# Varying a nanobody against a carrier domain-containing protein

An aspartate stands out among the hydrophobic side chains near the start of the target, a carrier domain-containing protein. The site around it also takes in an acidic helix end with its adjoining loop, and the chain's last helix and tail. All structures and binding outcomes here are computed, and none is measured.

Target sequence: MLIAADITALVHQEINALLAEAERPTHPTLTGSEFLHELGLNSLLLARLVIQLEMELGVDPFEEEYVISDVRTVGALSDAYVRTVEQLAATAV

Starting nanobody: QLQLVESGGGLVQAGGSMRLSCAASRNIKIPLMGWHRQAPGKQRELVAKIYLESTDYADSVKGRFTISRDNTKNTVYLQMNSLKVEDTAVYYCAAFDFRTRETYWGQGTQVTVSS

Here is the predicted structure of the unmutated complex.
């Protein structure tokens, strides 16, 4: 099951959707090394992104295990979701 | 409360195919959904699960069964091919809530495979 690739793709998609909605340049080939603030994700857009990702992925990594201010890159963001989902999915019946 | 409704079960000859559907009663996205089955006198077992586009299958059904979903309708499907008599069971749709760690179950649909 390639959960990590699917989560990463969704994170990239949602970043670009928010940037497009905010009328900012989008980035169709995100690699994960990009800094979130340099893509144009200010604190408001980042908060909206986290809310949207929770709705899509079913988890909120920043409730306890991760601190959002420590997440600076696209890859660090997607990794937080990947690790959280993998841990919880392993316990699902 | 979330309710899951299975459909598509019935009687089929061995070697045949059948498609099960499961729809959620509310129009909300449920990331982790799956199918379980329970044969008479046996424990309920996982058949297949799907998270986003990622799927996982019990060894006994790999290559014969395919789980898929329609993200626009919050509906999950189980395509069952090359059915065997041992696939006879009540099939249950399941949705897992990561926050509460609760599993929501449908009422089940009977699949009977005759030889």
């Amino acid at each position: 099951m390639l959960i990590a690739a699917d989560i990463t793709a969704l994170v990239h998609q949602e970043i670009n959707a928010l940037l497009a909605e905010a009328e900012r340049p989008t980035h169709p080939t995100l690699t994960g090394s990009e800094f979130l603030h340099e893509l144009g994700l200010n604190s408001l857009l980042l908060a909206r992104l986290v809310i949207q990702l929770e709705m899509e992925l079913g988890v909120d990594p920043f409730e306890e295990e991760y601190v959002i201010s420590d997440v600076r890159t696209v890859g660090a963001l997607s990794d937080a979701y990947v690790r959280t989902v993998e841990q919880l999915a392993a316990t699902a019946v | 409360q979330l309710q899951l409704v299975e459909s598509g079960g019935g009687l089929v000859q061995a070697g045949g195919s059948m498609r099960l559907s499961c729809a959620a009663s509310r129009n909300i996205k449920i990331p982790l959904m799956g199918w379980h089955r329970q044969a008479p006198g046996k424990q309920r077992e996982l058949v297949a699960k799907i998270y986003l586009e990622s799927t996982d299958y019990a060894d006994s059904v790999k290559g014969r069964f395919t789980i898929s979903r329609d993200n626009t309708k919050n509906t999950v499907y189980l395509q069952m091919n090359s059915l065997k008599v041992e696939d006879t069971a009540v099939y249950y749709c399941a949705a897992f809530d990561f926050r509460t760690r609760e599993t929501y179950w449908g009422q089940g649909t009977q699949v009977t495979v005759s030889s």

Numbering is sequential along each chain and follows no antibody scheme. At the start, the binder's CDR2 loop meets that aspartate, target Asp6, while CDR1 lies against target Glu56 and Leu57, and CDR3 reaches from target Glu54 to Ala92. Each trial alters the incumbent, the best design so far, and its changes carry forward only if the variant takes that place.

## Trial 1: I30F/Y51F

Binder Ile30 in CDR1 has no steady contact. In CDR2, Tyr51 touches target Met1, Ile3, Ile7, Leu57 and Val85, and hydrogen-bonds to the Leu57 backbone. Put simply, I30F/Y51F is predicted to make the binder stick more tightly, and it becomes the incumbent.

Phe30 finds no lasting partner, and Phe51 gives up target Leu57, so the contacts do not explain the gain.

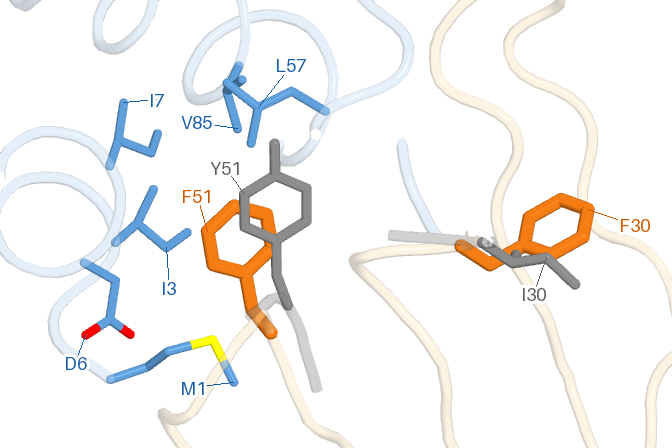
Y51F and I30F, old side chains gray and new ones orange, with target residues including Ile3, Ile7 and Leu57 in blue. Here and below, any dashes link polar atoms that lie close in one sampled model; the text follows the consensus of the predictions, so the two can differ.

## Trial 2: L52M/T103N

Binder Leu52 in CDR2 rests on target Asp6, Ile7 and Leu57, while Thr103 in CDR3 grazes target Val93. Introducing L52M/T103N is expected to raise binding, and both changes carry forward.

Met52 lies against target Asp6 and Leu10. Asn103 touches target Val93 and hydrogen-bonds to its backbone, and binder His36 and Phe96 gain contacts with target Val93 and Leu88, respectively. A better-anchored tail may help, though either change could be responsible.

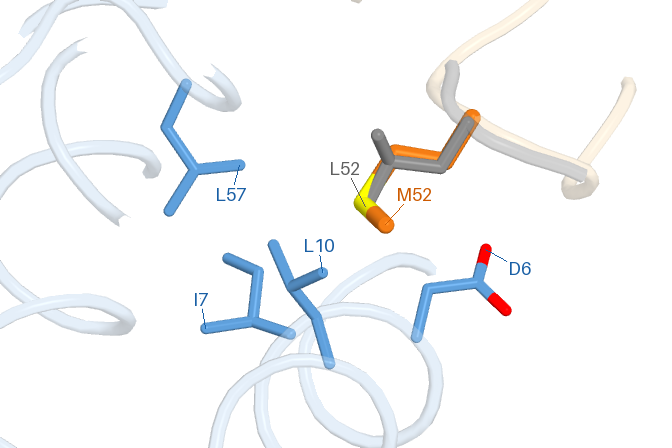
L52M with target Asp6, Ile7, Leu10 and Leu57.

## Trial 3: F51Y/E53T

Binder Phe51 touches target Ile3, Ile7 and Val85, and Glu53 in CDR2 sits near the like charge of target Asp6. From what the model says, F51Y/E53T likely diminishes binding greatly.

Tyr51 regains its bond to target Leu57, and Thr53 hydrogen-bonds to target Asp6. Both look favorable, and although binder Lys29 and Phe96 lose some packing, the size of the drop is unexplained.

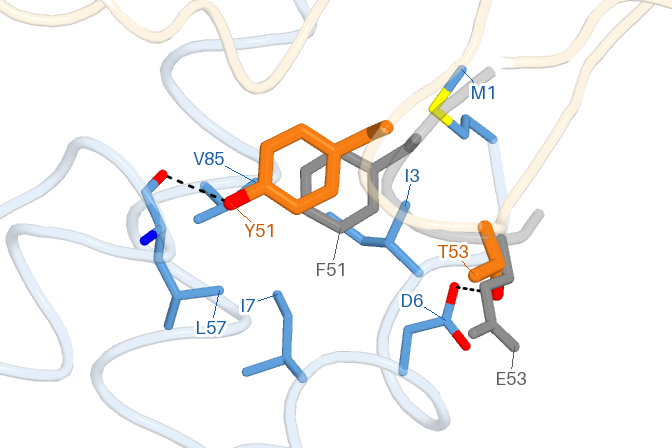
F51Y and E53T with target Ile3, Asp6, Ile7 and Leu57.

## Trial 4: E53D/S54F

Binder Glu53 lies near target Asp6, and its neighbor Ser54 hydrogen-bonds to that aspartate and the target Leu2 backbone. In short, E53D/S54F makes the modelled binder hold far less tightly.

No reliable binding arrangement emerges. Phenylalanine lacks serine's hydroxyl and may crowd this spot, while Asp53 keeps the negative charge.

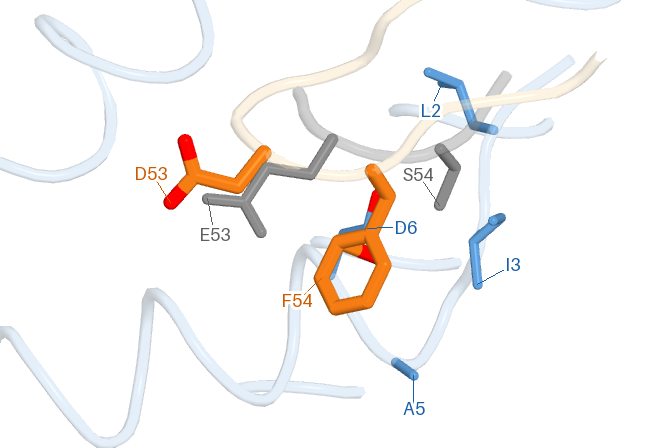
S54F and E53D with target Leu2, Ile3 and Asp6.

## Trial 5: S54A/F98S

Binder Ser54 bonds to target Leu2 and Asp6. Phe98 in CDR3 nestles among target Gly58, Val59, Val85, Leu88 and Ala89. Introducing S54A/F98S is predicted to lower binding sharply.

The binder cannot be placed with confidence, plausibly because it loses a polar anchor and a hydrophobic one together.

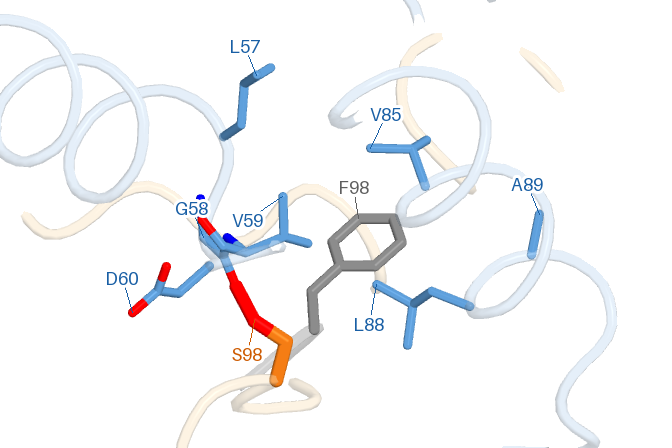
F98S with target Val59, Val85, Leu88 and Ala89.

## Trial 6: R99G/N103T

In the binder's CDR3, Arg99 forms a salt bridge with target Glu54, and Asn103 holds target Val93. According to the model, R99G/N103T likely diminishes binding.

Gly99 only brushes target Gly58, Thr103 only brushes target Val93, and binder His36 loses its contact with the tail. The missing salt bridge and the missing backbone bond could each contribute.

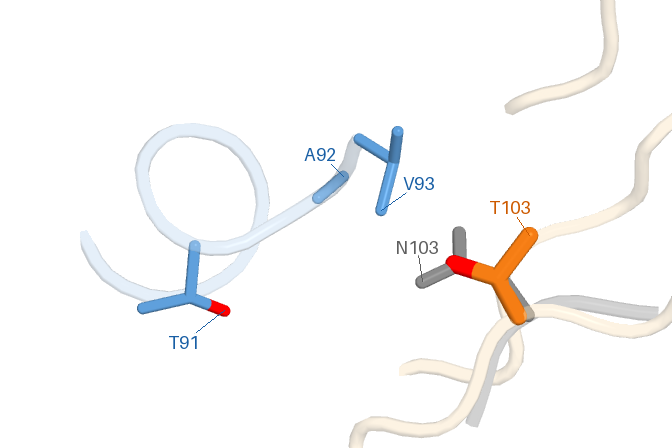
N103T with target Thr91, Ala92 and Val93.

## Trial 7: R99K/N103M

The same binder residues, paired with target Glu54 and Val93, now become lysine and methionine. Put simply, R99K/N103M leaves the predicted grip much looser.

Lys99 keeps the salt bridge, but Met103 sits on target Ala92 without a hydrogen bond. Binder Trp105 also loses target Val93, among other shifts, so a less secure tail is one possible cause.

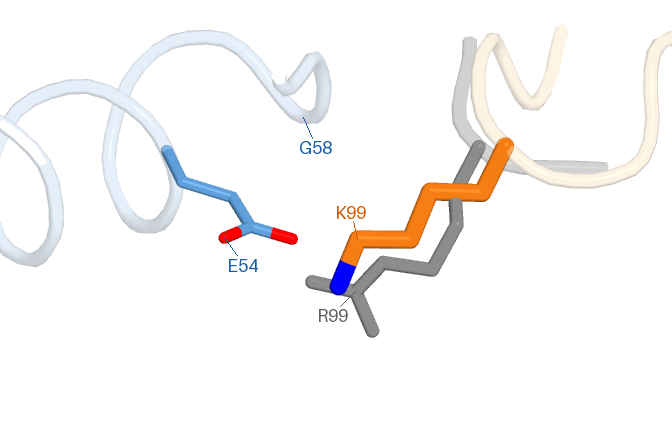
R99K with target Glu54 and Gly58.

## Trial 8: F98I/R101I

Binder Phe98 covers the hydrophobic patch around target Val85, and Arg101, also in CDR3, leans on target Leu88. Introducing F98I/R101I is expected to lower binding greatly.

The modelled complex is too uncertain to assign contacts. Isoleucine is hydrophobic, but its branched shape may be a poor substitute for a flat ring or arginine's long chain.

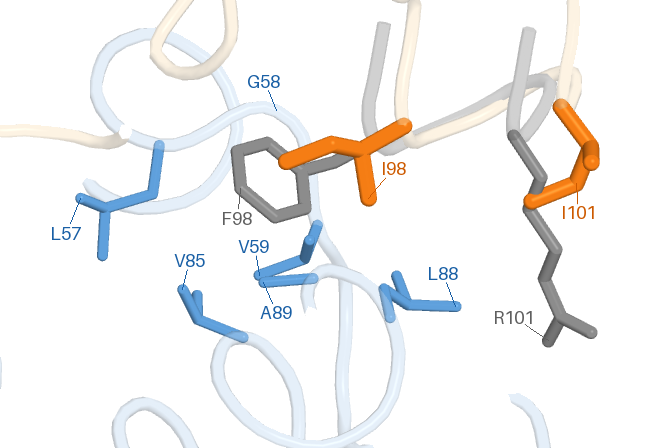
F98I and R101I with target Val59, Val85 and Leu88.

## Trial 9: L32S/N103V

Binder Leu32 in CDR1 lightly touches target Ala89 and Ala92, and Asn103 bonds to target Val93. From what the model says, L32S/N103V likely weakens binding severely.

No dependable pose results. Valine's side chain cannot hydrogen-bond to the tail, and serine may remove hydrophobic support nearby.

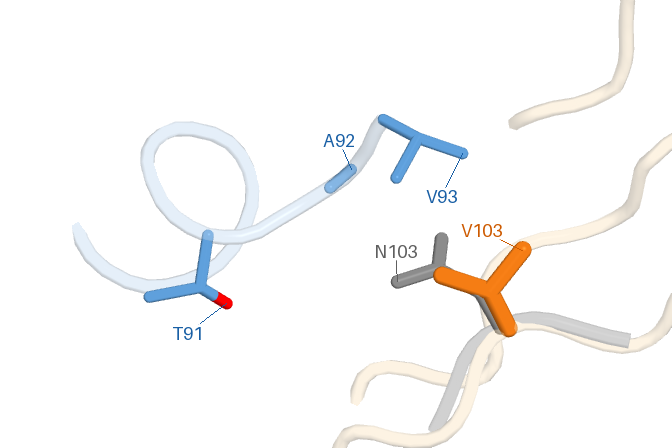
N103V laid onto the incumbent's pose, with target Thr91, Ala92 and Val93.

## Trial 10: R99K/N103Y

Binder Arg99 pairs with target Glu54, and Asn103 with target Val93. In plain terms, R99K/N103Y is computed to make the binder stick far less tightly.

Lys99 retains the salt bridge, and Tyr103 bonds to the backbone of target Ala92 and Val93. However, binder Phe96 loses target Leu88, and binder Trp105 loses target Val93. The larger ring may disturb its neighbors, or lysine may replace arginine poorly.

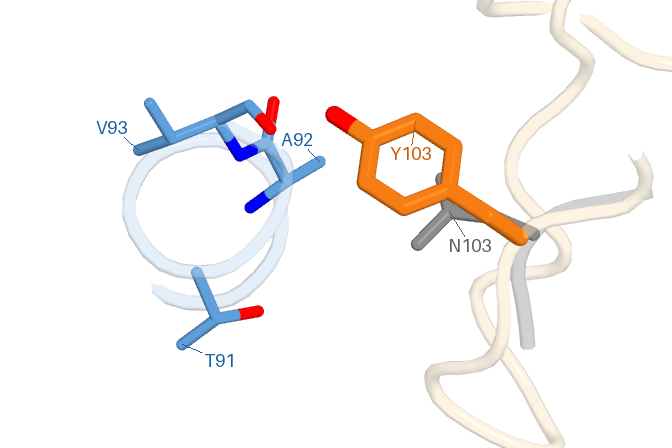
N103Y with target Thr91, Ala92 and Val93.

## Trial 11: R101Y/N103R

Binder Arg101 rests against target Leu88, while Asn103 holds the target's tail. Introducing R101Y/N103R is predicted to cut binding steeply.

The binder's position becomes uncertain. Arginine may be too long for asparagine's role, though its effect cannot be separated from that of Tyr101.

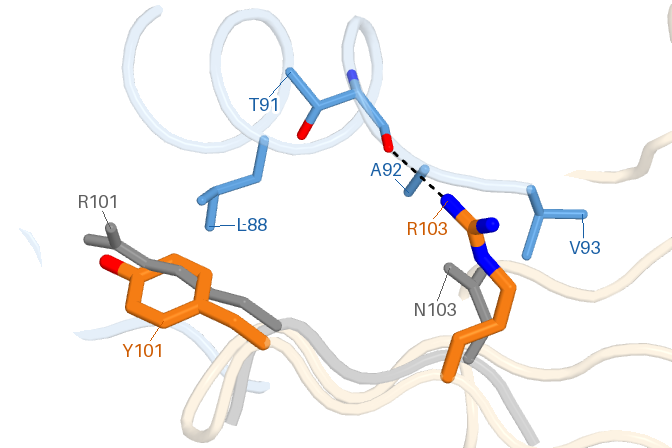
N103R and R101Y with target Leu88, Ala92 and Val93.

## Trial 12: F96E/N103G

Binder Phe96 in CDR3 lies on target Leu88 and Ala92, and Asn103 on target Val93. The model suggests that F96E/N103G greatly diminishes binding.

It finds no convincing complex. A charge against nonpolar side chains is probably costly, and glycine has no side chain to offer the tail.

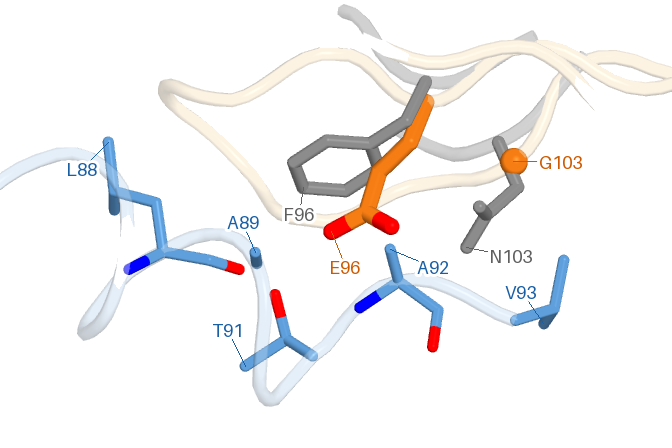
F96E and N103G laid onto the incumbent's pose, with target Leu88, Ala92 and Val93.

## Trial 13: P31D/F51Y

Binder Pro31 in CDR1 touches target Leu57, and Phe51 touches target Ile3, Ile7 and Val85. Put simply, P31D/F51Y is predicted to make the binder stick more tightly, and it becomes the incumbent.

Asp31 has no steady partner, and Tyr51 meets target Met1, Ile3 and Ile7. Binder Phe30 takes over from Lys29 at target Glu56, with loss of that salt bridge. Binder Leu32 reaches target Met1, and Arg99 bonds to the target Met55 backbone. Since F51Y also appears in trial 3, its effect may depend on context, perhaps on CDR1 resettling without proline.

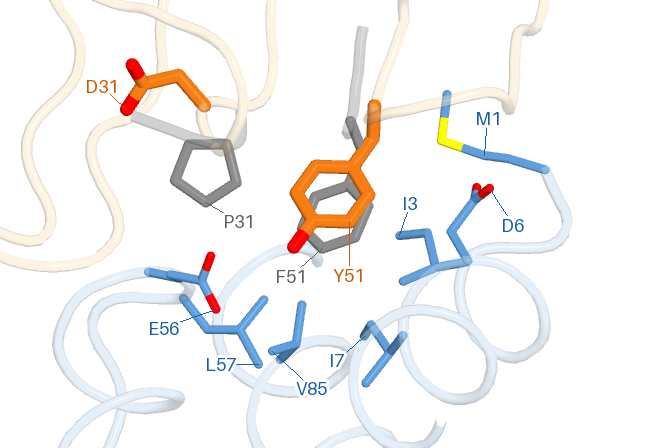
F51Y and P31D with target Met1, Ile3, Ile7, Glu56 and Leu57.

## Trial 14: E53K/F98Y

Binder Glu53 now bonds through its backbone to target Asp6, and Phe98 contacts target Val59, Val85, Leu88 and Ala89. Introducing E53K/F98Y is expected to lower binding sharply.

No trustworthy pose remains, although lysine could in principle attract the aspartate. The hydrophobic patch may not tolerate an added hydroxyl, but either change could be at fault.

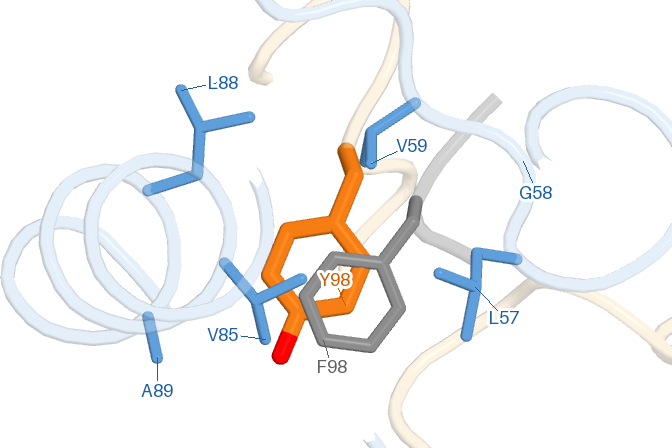
F98Y with target Val59, Val85, Leu88 and Ala89.

## Trial 15: F30N/F98V

Binder Phe30 lies against target Leu10 and Glu56, and Phe98 on the patch around target Val85. From what the model says, F30N/F98V likely reduces binding by a wide margin.

The new contacts cannot be read reliably. Trading both rings for smaller side chains probably sacrifices much buried surface.

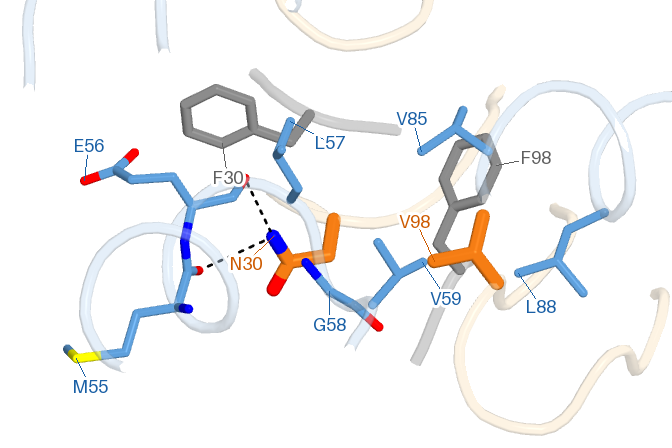
F98V and F30N with target Glu56, Val59, Val85 and Leu88.

## Trial 16: Y51F/M52L

Binder Tyr51 touches target Met1, Ile3 and Ile7, and Met52 touches target Asp6 and Leu10. In short, Y51F/M52L makes the modelled binder hold far less tightly.

Phe51 keeps those partners and adds target Val85, while Leu52 loses target Leu10. Methionine's reach may matter, but this same pair is present in the improved design of trial 1, and the contacts hardly explain so large a fall.

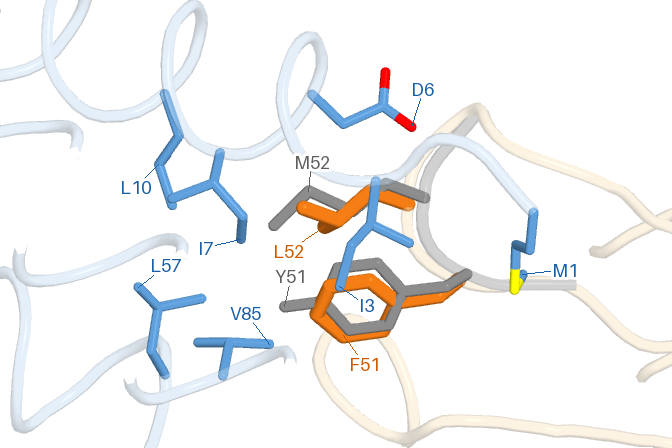
Y51F and M52L with target Ile3, Asp6, Leu10 and Val85.

## Trial 17: S54K/F98G

Binder Ser54 bonds to target Leu2 and Asp6, and Phe98 spans target Val59 and the last helix. Introducing S54K/F98G is predicted to lower binding greatly.

The model settles on no clear placement. Lysine is probably too long to reproduce serine's bonds, and glycine would leave the hydrophobic patch uncovered.

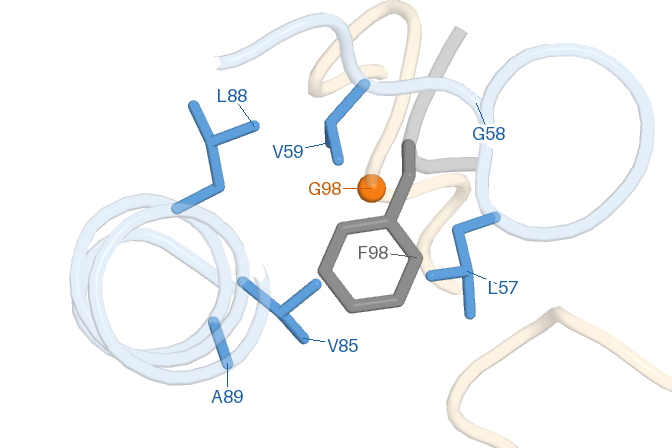
F98G laid onto the incumbent's pose, with target Val59, Val85 and Leu88.

## Trial 18: F96V/F98V

Binder Phe96 and Phe98 share target Leu88 and cover the nonpolar surface around it. According to the model, F96V/F98V likely diminishes binding severely.

The pose is again unresolved. Both positions stay hydrophobic, which suggests that size and shape also matter for at least one of them.

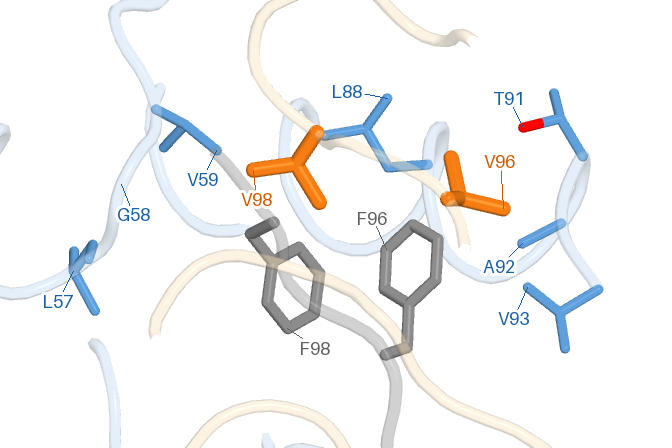
F98V and F96V with target Val59, Leu88 and Ala92.

## Trial 19: Y51L/D56Y

Binder Tyr51 contacts target Met1, Ile3 and Ile7, and Asp56 in CDR2 also touches target Met1. Put simply, Y51L/D56Y is expected to make the binder stick less tightly.

Leu51 loses target Ile7, and Tyr56 only skims target Met1. Thinner packing here may outweigh the new contacts of binder Leu32 with target Ala89 and binder Arg99 with the target Glu54 backbone.

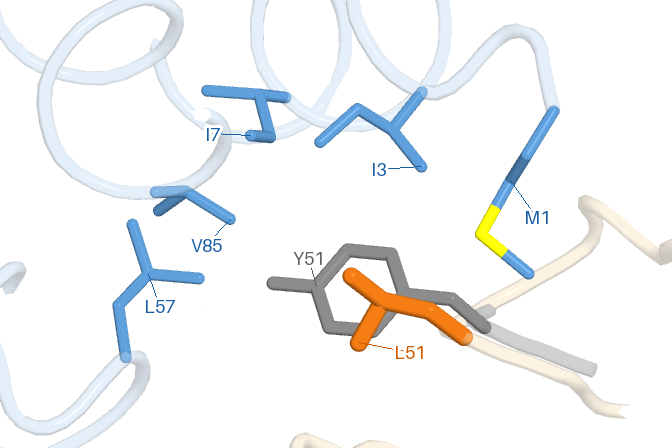
Y51L with target Met1, Ile3 and Ile7.

## The final design

The best design comes from trial 13 and is predicted to bind far better than the start. It carries I30F/P31D/L52M/T103N, with position 51 back at its original tyrosine.

Final nanobody: QLQLVESGGGLVQAGGSMRLSCAASRNIKFDLMGWHRQAPGKQRELVAKIYMESTDYADSVKGRFTISRDNTKNTVYLQMNSLKVEDTAVYYCAAFDFRTRENYWGQGTQVTVSS

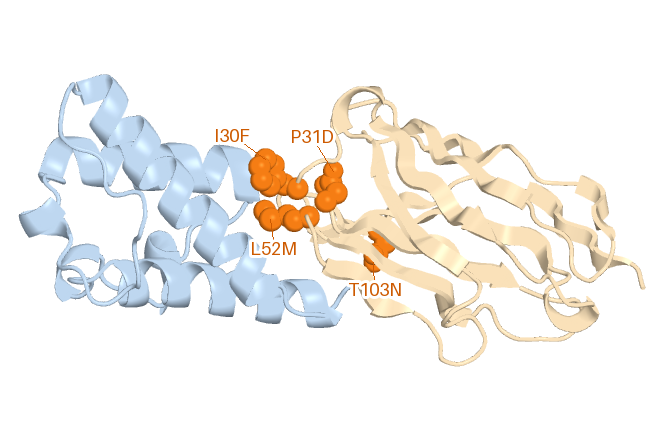
The whole final complex, with the target pale blue, the binder pale orange and side chains that differ from the start as orange spheres.

## What this target wants from a binder

Every trial pairs two changes, so preferences at single positions are inferences. In CDR3, the predictions favor phenylalanine at 98, against target Val59, Val85, Leu88 and Ala89, and at 96, against target Leu88 and Ala92. They favor a compact hydrogen-bonding asparagine at 103 for the target Val93 backbone, with arginines kept at 99 and 101.

In CDR2, they favor a small hydroxyl-bearing serine at 54 for target Leu2 and Asp6, and methionine at 52 reaching target Leu10. Position 51 suits an aromatic ring over target Ile3 and Ile7, either tyrosine or phenylalanine depending on context. In CDR1, the favored combination is Phe30, against target Leu10 and Glu56, with Asp31 beside it.

The predictions argue against shrinking either CDR3 ring or making it polar, replacing binder Ser54, and putting bulky or purely hydrophobic side chains at 103. An added hydrogen bond or a preserved charge does not by itself ensure better predicted binding.